# Mutating a minibinder against a MerR regulator

The target was a DNA-binding transcriptional MerR regulator from Actinomycetes: MKSIGEVAGQFGLPAHVLRYWEAEGLLAPARAGDRRRYTDADVHRVAAILVAKEAGFGLADIRTMLAARSTSARHEVTVRHREMLLVRIARAQAALDMIEGECPHDDIMTCPRFQGLLADRLRSSPVPGPDRRSPDQTAEGASGAGGAHAPT

The starting design was a minibinder of 89 residues: PSNSEAFKEANPDYAAADDDDDGDEGAQRDIYFAIRYYAAQGELEDTEGRFERMAEEDPATLRPLLEDLLKDHPGNPILRYFLARARAA

Here is the predicted structure of the unmutated complex.
């Protein structure tokens, strides 16, 4: 078993983040007195949270997937993230093609794959997809309504 | 350095609070510093569920937290939304 400090050090996380994940229902390490004791299963759960975050899942969705009580709840999370993952794959492939010299253009700014990446970035906000925004992000255009709630 | 180490260097009060205190004391402090960590990483969507619960249950604590975060992240739409909710409560 590991202490919270050992787990935090292993993954390069602040200990406050591990305690926050516990408070948010993602972790439930046992206690020996007032000290947290992480089993191998708890450590693997920390790793799983990090892998899912790297895949672009938010903590609420990660909690839903890890606690799944129905396949429909996991399915909805997966559907929301599938489109985002496909876009990330396409962008990564285009970047790889440019790096490997598969792009025939001398100037990267004329490469159609790179221009596609720029166009996608200019359309996309770093904010998560519309269904993961808080309801109030639409309140800035409360009368405008438009595509802020468009299904993805 | 790791994201954790870089954040601690830039935020010395957080580094002091993040010593290996393994007890449950200071749960609000733990939440506050985790939220500051996520704000620094550009990952505030990870904290929206917590903000939602605080807006319902403890808007008086949420308000100064959001005001402090907005000093470093002005214009962040998540922070502005929840600040408006906390002020309306």
């Amino acid at each position: 078993m590991k202490s919270i400090g050992e787990v935090a050090g292993q993954f390069g996380l602040p200990a406050h983040v591990l305690r926050y994940w516990e408070a948010e229902g993602l972790l439930a390490p046992a206690r020996a007195g007032d000290r947290r004791r992480y089993t191998d299963a708890d450590v693997h759960r920390v790793a799983a949270i990090l892998v899912a975050k790297e895949a672009g899942f938010g903590l609420a969705d990660i909690r839903t997937m890890l606690a799944a009580r129905s396949t429909s709840a996991r399915h909805e999370v997966t559907v929301r993230h599938r489109e985002m993952l496909l876009v990330r794959i396409a962008r990564a492939q285009a970047a790889l093609d440019m790096i490997e010299g598969e792009c025939p253009h001398d100037d990267i700014m004329t490469c159609p794959r790179f221009q596609g990446l720029l166009a996608d970035r200019l359309r996309s906000s770093p904010v998560p997809g519309p269904d993961r925004r808080s309801p109030d992000q639409t309140a800035e255009g409360a009368s405008g309504a438009g595509g802020a709630h468009a299904p993805t | 350095p790791s994201n954790s180490e870089a954040f601690k260097e830039a935020n010395p009060d957080y580094a002091a609070a993040d010593d290996d205190d393994d007890g449950d004391e200071g749960a609000q402090r733990d939440i506050y510093f985790a939220i500051r960590y996520y704000a620094a990483q550009g990952e505030l969507e990870d904290t929206e569920g917590r903000f939602e619960r605080m807006a319902e249950e403890d808007p008086a604590t949420l308000r100064p937290l959001l005001e402090d975060l907005l000093k470093d992240h002005p214009g962040n739409p998540i922070l502005r939304y929840f600040l408006a909710r906390a002020r309306a409560a």

The site centred on a helical stretch of the target, where P14, H16, V17, Y20 and W21 offered rings and nonpolar surface, bordered by the charged R19, E24 and K53. Helix 2 of the binder lay against this stretch, presenting D30, F33, A34, Y37 and Y38. Helix 3 contributed D46, R50 and R53, while an acidic loop before helix 2 reached toward target R36.

All structures and binding effects described here were computed, and none were measured. Each round applied one or two mutations to the running best and compared the variant with it.

1. Y14E and E45W together came out far behind the starting design in the prediction. Binder Y14, in a loop, had rested against target P14 and H16, whereas E45 in helix 3 had no consistent partner. The variant could not be placed reliably on the target. Trading an aromatic ring for a carboxylate may have cost useful packing, but the bulky new tryptophan could also have been responsible.

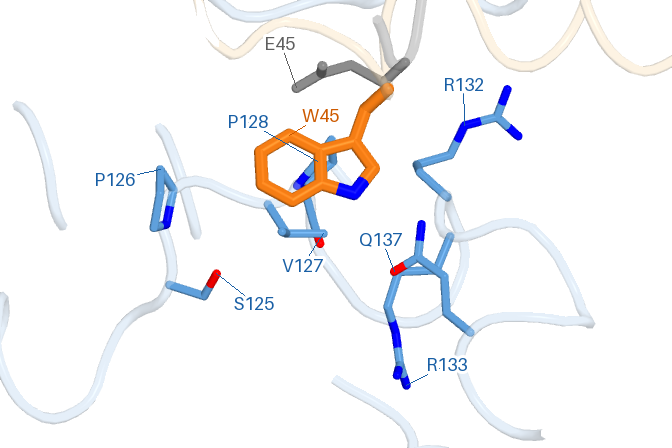
E45W, with the variant laid onto the earlier pose near target P128, R132 and R133; the old side chain is gray, the new one orange and the target's residues blue. Each close-up shows one of several predicted models, with close polar atoms joined by dashes; some don't hold up in repeat predictions, and the text doesn't count them.

2. Y37P, in helix 2, was predicted to be strongly deleterious. The tyrosine had covered target P14 and V17, and the model found no convincing arrangement for the variant. Proline both removes that aromatic surface and lacks the backbone NH that a helix needs for hydrogen bonding, so it probably disturbed the helix as well as the contact.

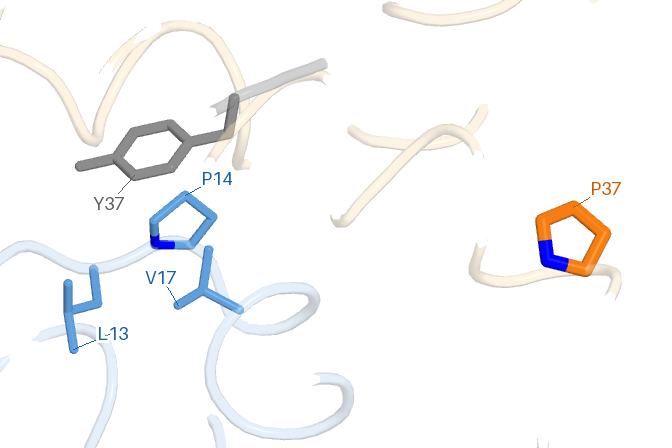
Y37P, with the variant laid onto the earlier pose beside target L13, P14 and V17.

3. With D30G and E45Y, the binder was less likely to bind, by the model. In helix 2, D30 had formed a hydrogen bond with target H16 and a salt bridge with target R19, while E45 had no lasting contact. The new pose was uncertain. Glycine can make neither side-chain interaction and tends to loosen helices, a plausible cause, although its effect was not separated from that of E45Y.

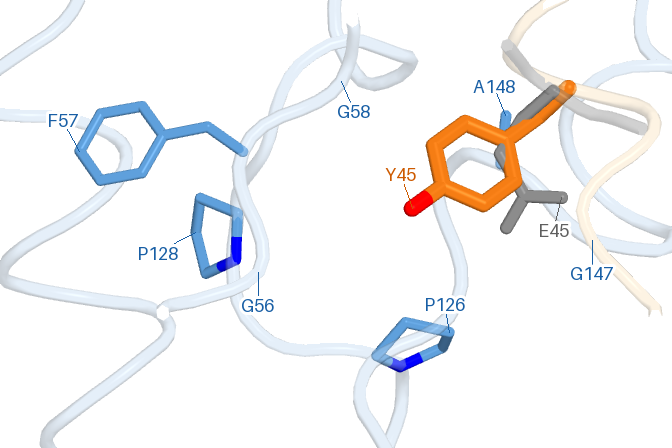
E45Y, shown with target residues including G56, F57, G58 and P126.

4. The loop mutation D20V ranked lower. Binder D20 had only grazed target I4 and R35, and the variant had no dependable pose, so the contacts explained little. An exposed loop near target arginines may simply suit an acid better than a branched, nonpolar side chain.

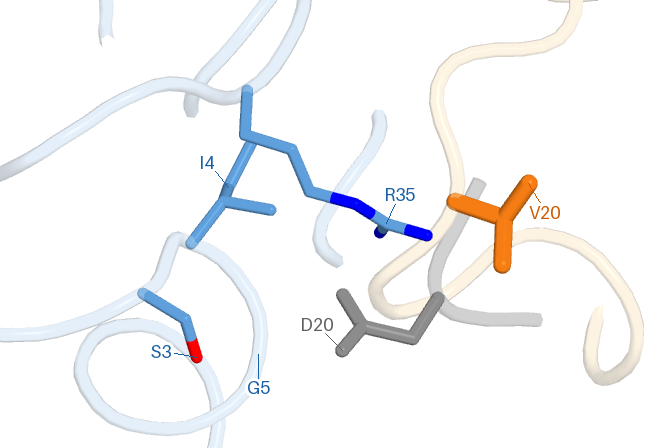
D20V, with the variant overlaid on the earlier pose near target S3, I4, G5 and R35.

5. Y37F combined with R50K ranked far lower. Binder Y37 had lain on target P14 and V17, and R50 in helix 3 had leaned on target Y20 while pairing with E24. No trustworthy pose showed what replaced these contacts. Phenylalanine drops only a hydroxyl, and lysine keeps the charge without arginine's flat guanidinium group. Either loss could have mattered: chemically conservative mutations need not be harmless.

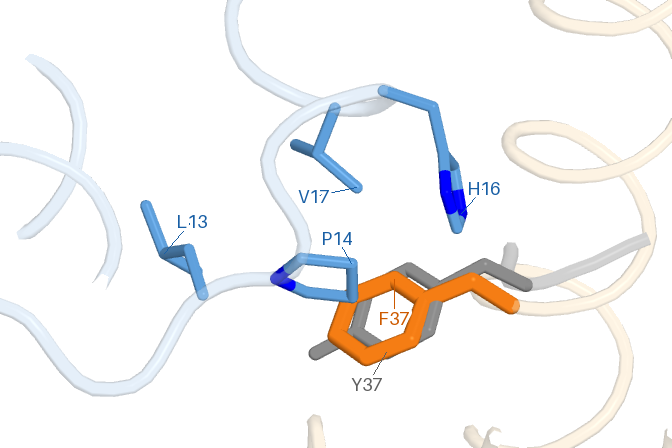
Y37F, shown with target L13, P14, H16 and V17.

6. D46I and T47L, neighbours in helix 3, were predicted to be deleterious. Binder D46 had made a salt bridge with target K53 and sat against target L59, hydrogen bonding to its backbone. T47 had merely brushed target Y20. The variant's placement was unresolved, but isoleucine can make neither of the aspartate's polar interactions, which may account for the pair's result.

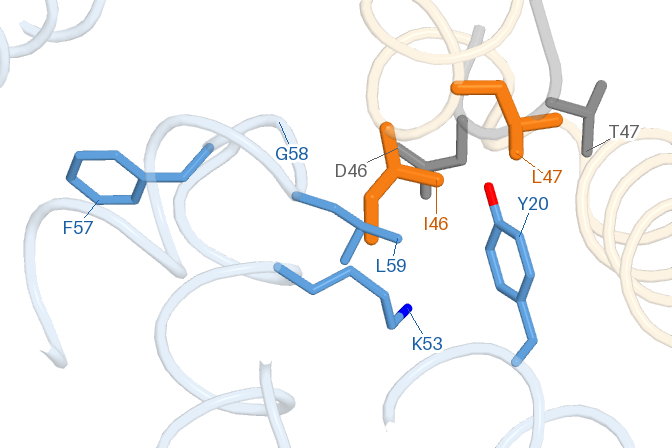
D46I and T47L, shown with target Y20, K53 and F57 to L59.

7. D30N with I31F, both in helix 2, was predicted to be neutral and was not kept. In a shifted pose, N30 retained the hydrogen bond to target H16 and the contact with R19, but lost the salt bridge. F31 settled against target Y20, which I31 had hardly reached. Either the charge at position 30 was dispensable, or the added packing offset its loss.

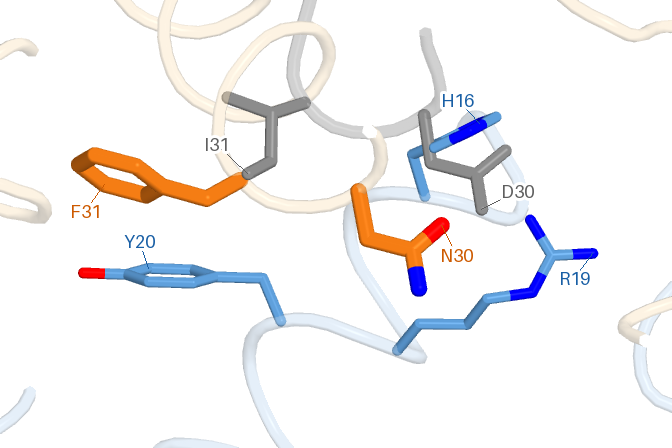
D30N and I31F, shown with target H16, R19 and Y20.

8. R29P and R53Q came out behind in the prediction, leaving the starting design as the running best. Binder R29 had only skimmed target H16. R53 had paired with target E24, though it also lay near the like-charged target R63. With no reliable pose for the variant, two explanations remained open: proline may have distorted helix 2, or neutral glutamine may have given up a useful salt bridge.

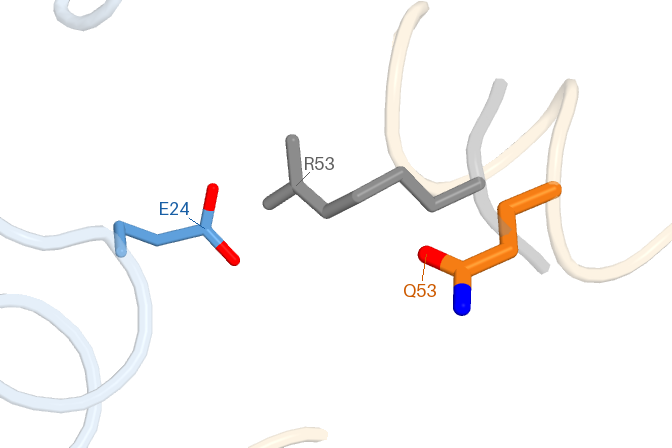
R53Q, shown with target E24.

9. Y32I and E48R ranked higher, and both entered the running best. Position 32, in helix 2, had no consistent target contact before or after. In helix 3, E48 had grazed target R133, and R48 found no steady partner. The pose moved, with binder F33 gaining contact with target P14 and binder Y14 leaving target H16. Direct contacts did not explain the gain, which may have come indirectly from how the binder was seated.

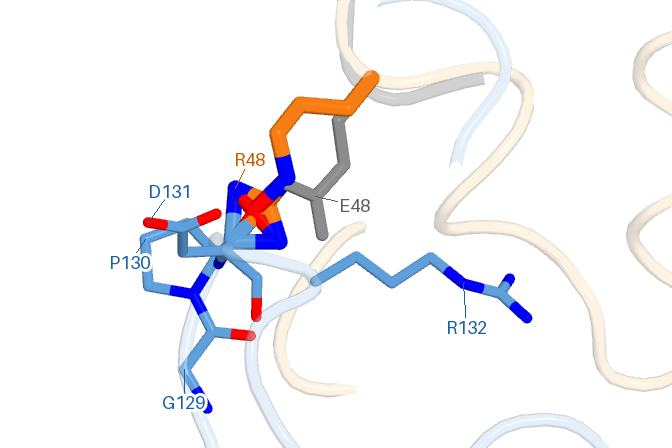
E48R, with the old binder laid onto the new pose near target G129 to R132.

10. D30S made the binder more likely to bind, by the model, and was carried forward. As the pose adjusted, serine kept the hydrogen bond to target H16 and fitted against both H16 and R19, without the salt bridge. This single mutation showed that the prediction did not require a negative charge here. A compact polar group probably let helix 2 sit more snugly against the histidine.

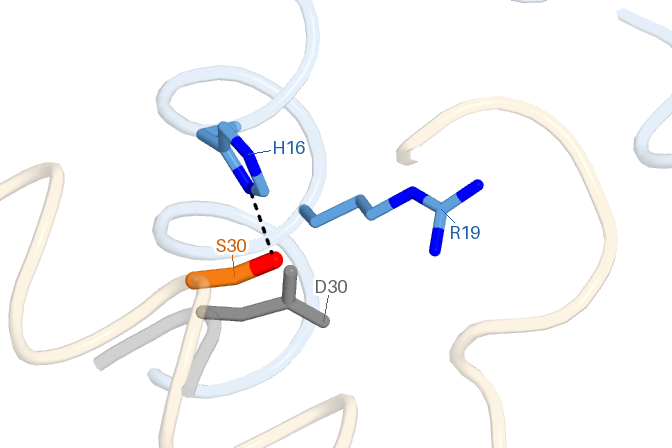
D30S, with the old binder laid onto the new pose beside target H16 and R19.

11. R29K came out level with the running best and was not adopted. The lysine in helix 2 rested on target H16, which the arginine had touched only lightly. Both side chains are long and positive, and the extra contact apparently added little.

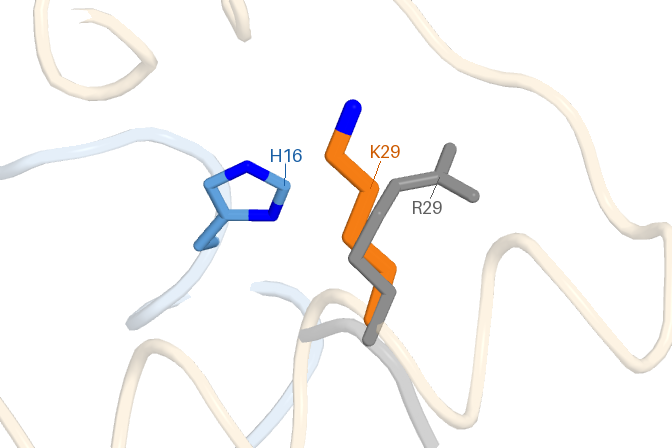
R29K, shown with target H16.

12. For the loop mutation A17D, the predicted effect was neutral, so alanine stayed. Binder A17 had lain against target H16, whereas D17 met target G5 in a shifted pose. Nearby, binder D19 gained a salt bridge with target R36 and a hydrogen bond to its backbone. The loop seemed to have exchanged one set of interactions for another of similar worth.

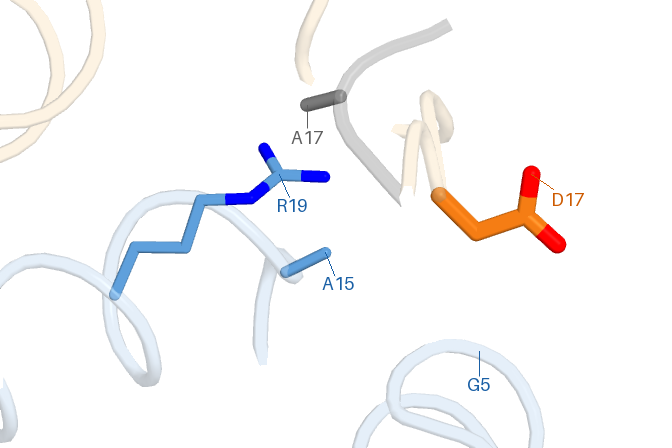
A17D, with the old binder overlaid on the new pose near target G5, A15 and R19.

13. S30E fell far behind in the prediction. Glutamate still touched target H16 and R19 and restored the salt bridge to R19, but the hydrogen bond to H16 disappeared. The pose changed, binder Y14 and F33 both lost contact with target P14, and binder D21 approached the like-charged target D34. Aspartate, asparagine and serine had all kept the H16 bond, suggesting that glutamate was too long and gained its ion pair at the expense of the surrounding fit.

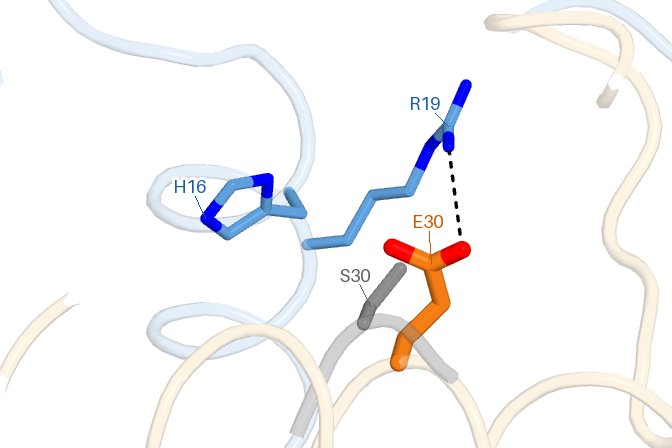
S30E, shown with target H16 and R19.

14. D21N together with R50S left the binder much less likely to bind, by the model. The loop residue lost only a glancing contact with target R19. At position 50, serine hydrogen bonded to target Y20 in an altered pose, replacing arginine's packing against Y20 and E24 and its salt bridge to E24. That looked like the greater loss and agreed with round 5, although R50 was never mutated alone.

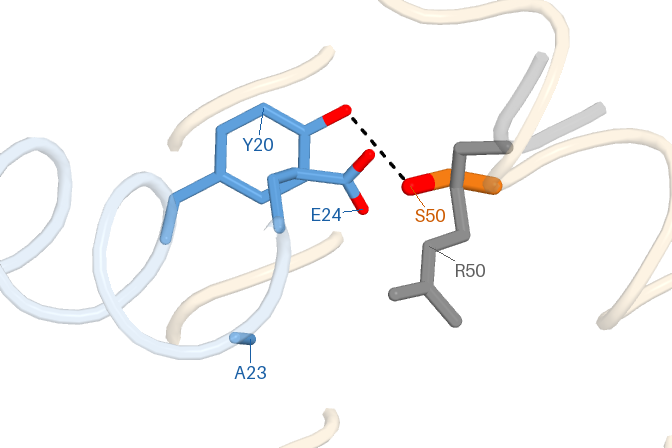
R50S, shown with target Y20, A23 and E24.

15. E43Q and R48E were predicted to be beneficial and joined the running best, returning position 48 to its original residue. Binder E43, in the loop before helix 3, had formed a salt bridge with target K53, which Q43 scarcely reached. E48 gained a salt bridge with target R132, where R48 had lacked a partner, and binder D19 lost contact with target R35. The new ion pair may have outweighed the losses, especially as binder D46 also paired with K53, but the two mutations were not tested separately.

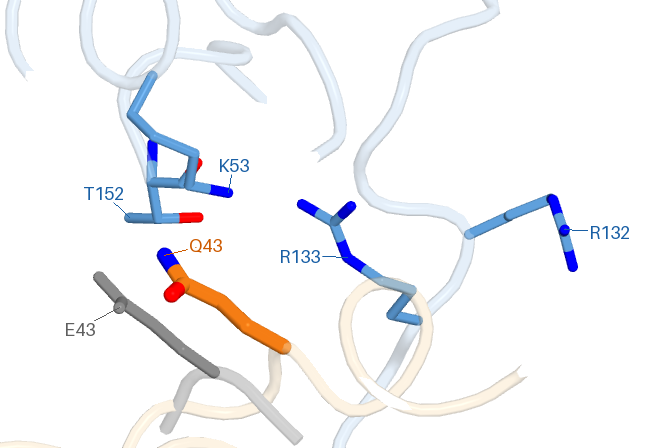
E43Q, shown with target K53, R132, R133 and T152.

16. D21Q ranked about the same as the running best and was not retained. By this stage, binder D21 formed a salt bridge with target R31 and lay against target D34, their backbones joined by a hydrogen bond. Q21 held no consistent contact in the shifted pose. The contacts did not explain why this cost so little, though the loop may have had several comparable arrangements.

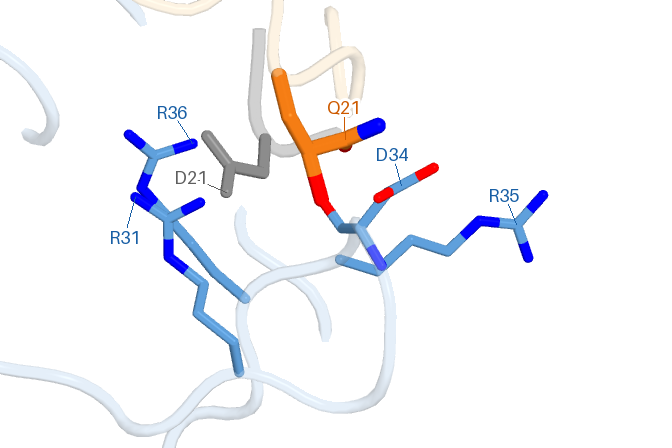
D21Q, shown with target R31, D34, R35 and R36.

The best design overall came from round 15: PSNSEAFKEANPDYAAADDDDDGDEGAQRSIIFAIRYYAAQGQLEDTEGRFERMAEEDPATLRPLLEDLLKDHPGNPILRYFLARARAA

It differed from the start by D30S, Y32I and E43Q. It ranked far higher than the starting design, and its interface was predicted with confidence.

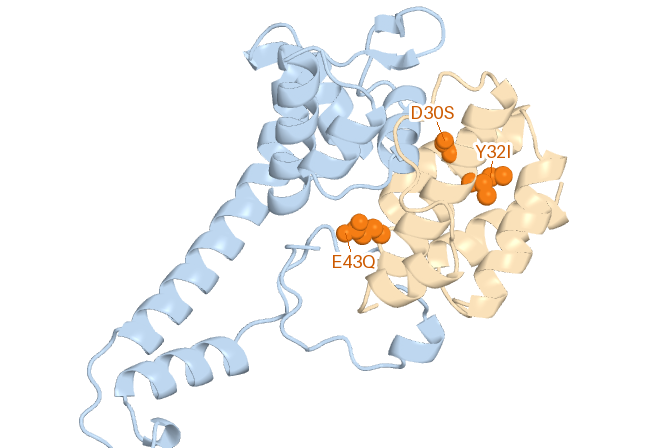
The whole final complex, with the target pale blue, the binder pale orange and the side chains changed by D30S, Y32I and E43Q as orange spheres.

Against this target, the predictions favored an unbroken helix 2 with a nonpolar, largely aromatic face. Binder F33 and Y37 covered the patch formed by target P14, H16 and V17, with the loop residue Y14 also on P14. Binder I31, A34 and Y38 gathered around target Y20, and Y38 hydrogen bonded to target W21. The clearest preference was at binder position 30, for a short polar side chain able to hydrogen bond to target H16, with serine the best of those tried.

Around that core, the favored design matched the target's charges: binder D46 with target K53 and the L59 backbone, E48 with target R132, and arginines 50 and 53 with target E24. Support for these residues came from modelled contacts and paired mutations, so their individual worth was less certain. The acidic loop faced target R19, R31 and R35, and tolerated polar replacements at positions 17 and 21.

The predictions disfavored proline at binder position 37, glutamate at 30 and valine at 20. Paired mutations also argued against proline or glycine elsewhere in helix 2, and against replacing Y14, D46, R50 or R53. An added salt bridge was not enough to lift a design, and was best avoided when it came at the cost of the fit around target P14 and H16.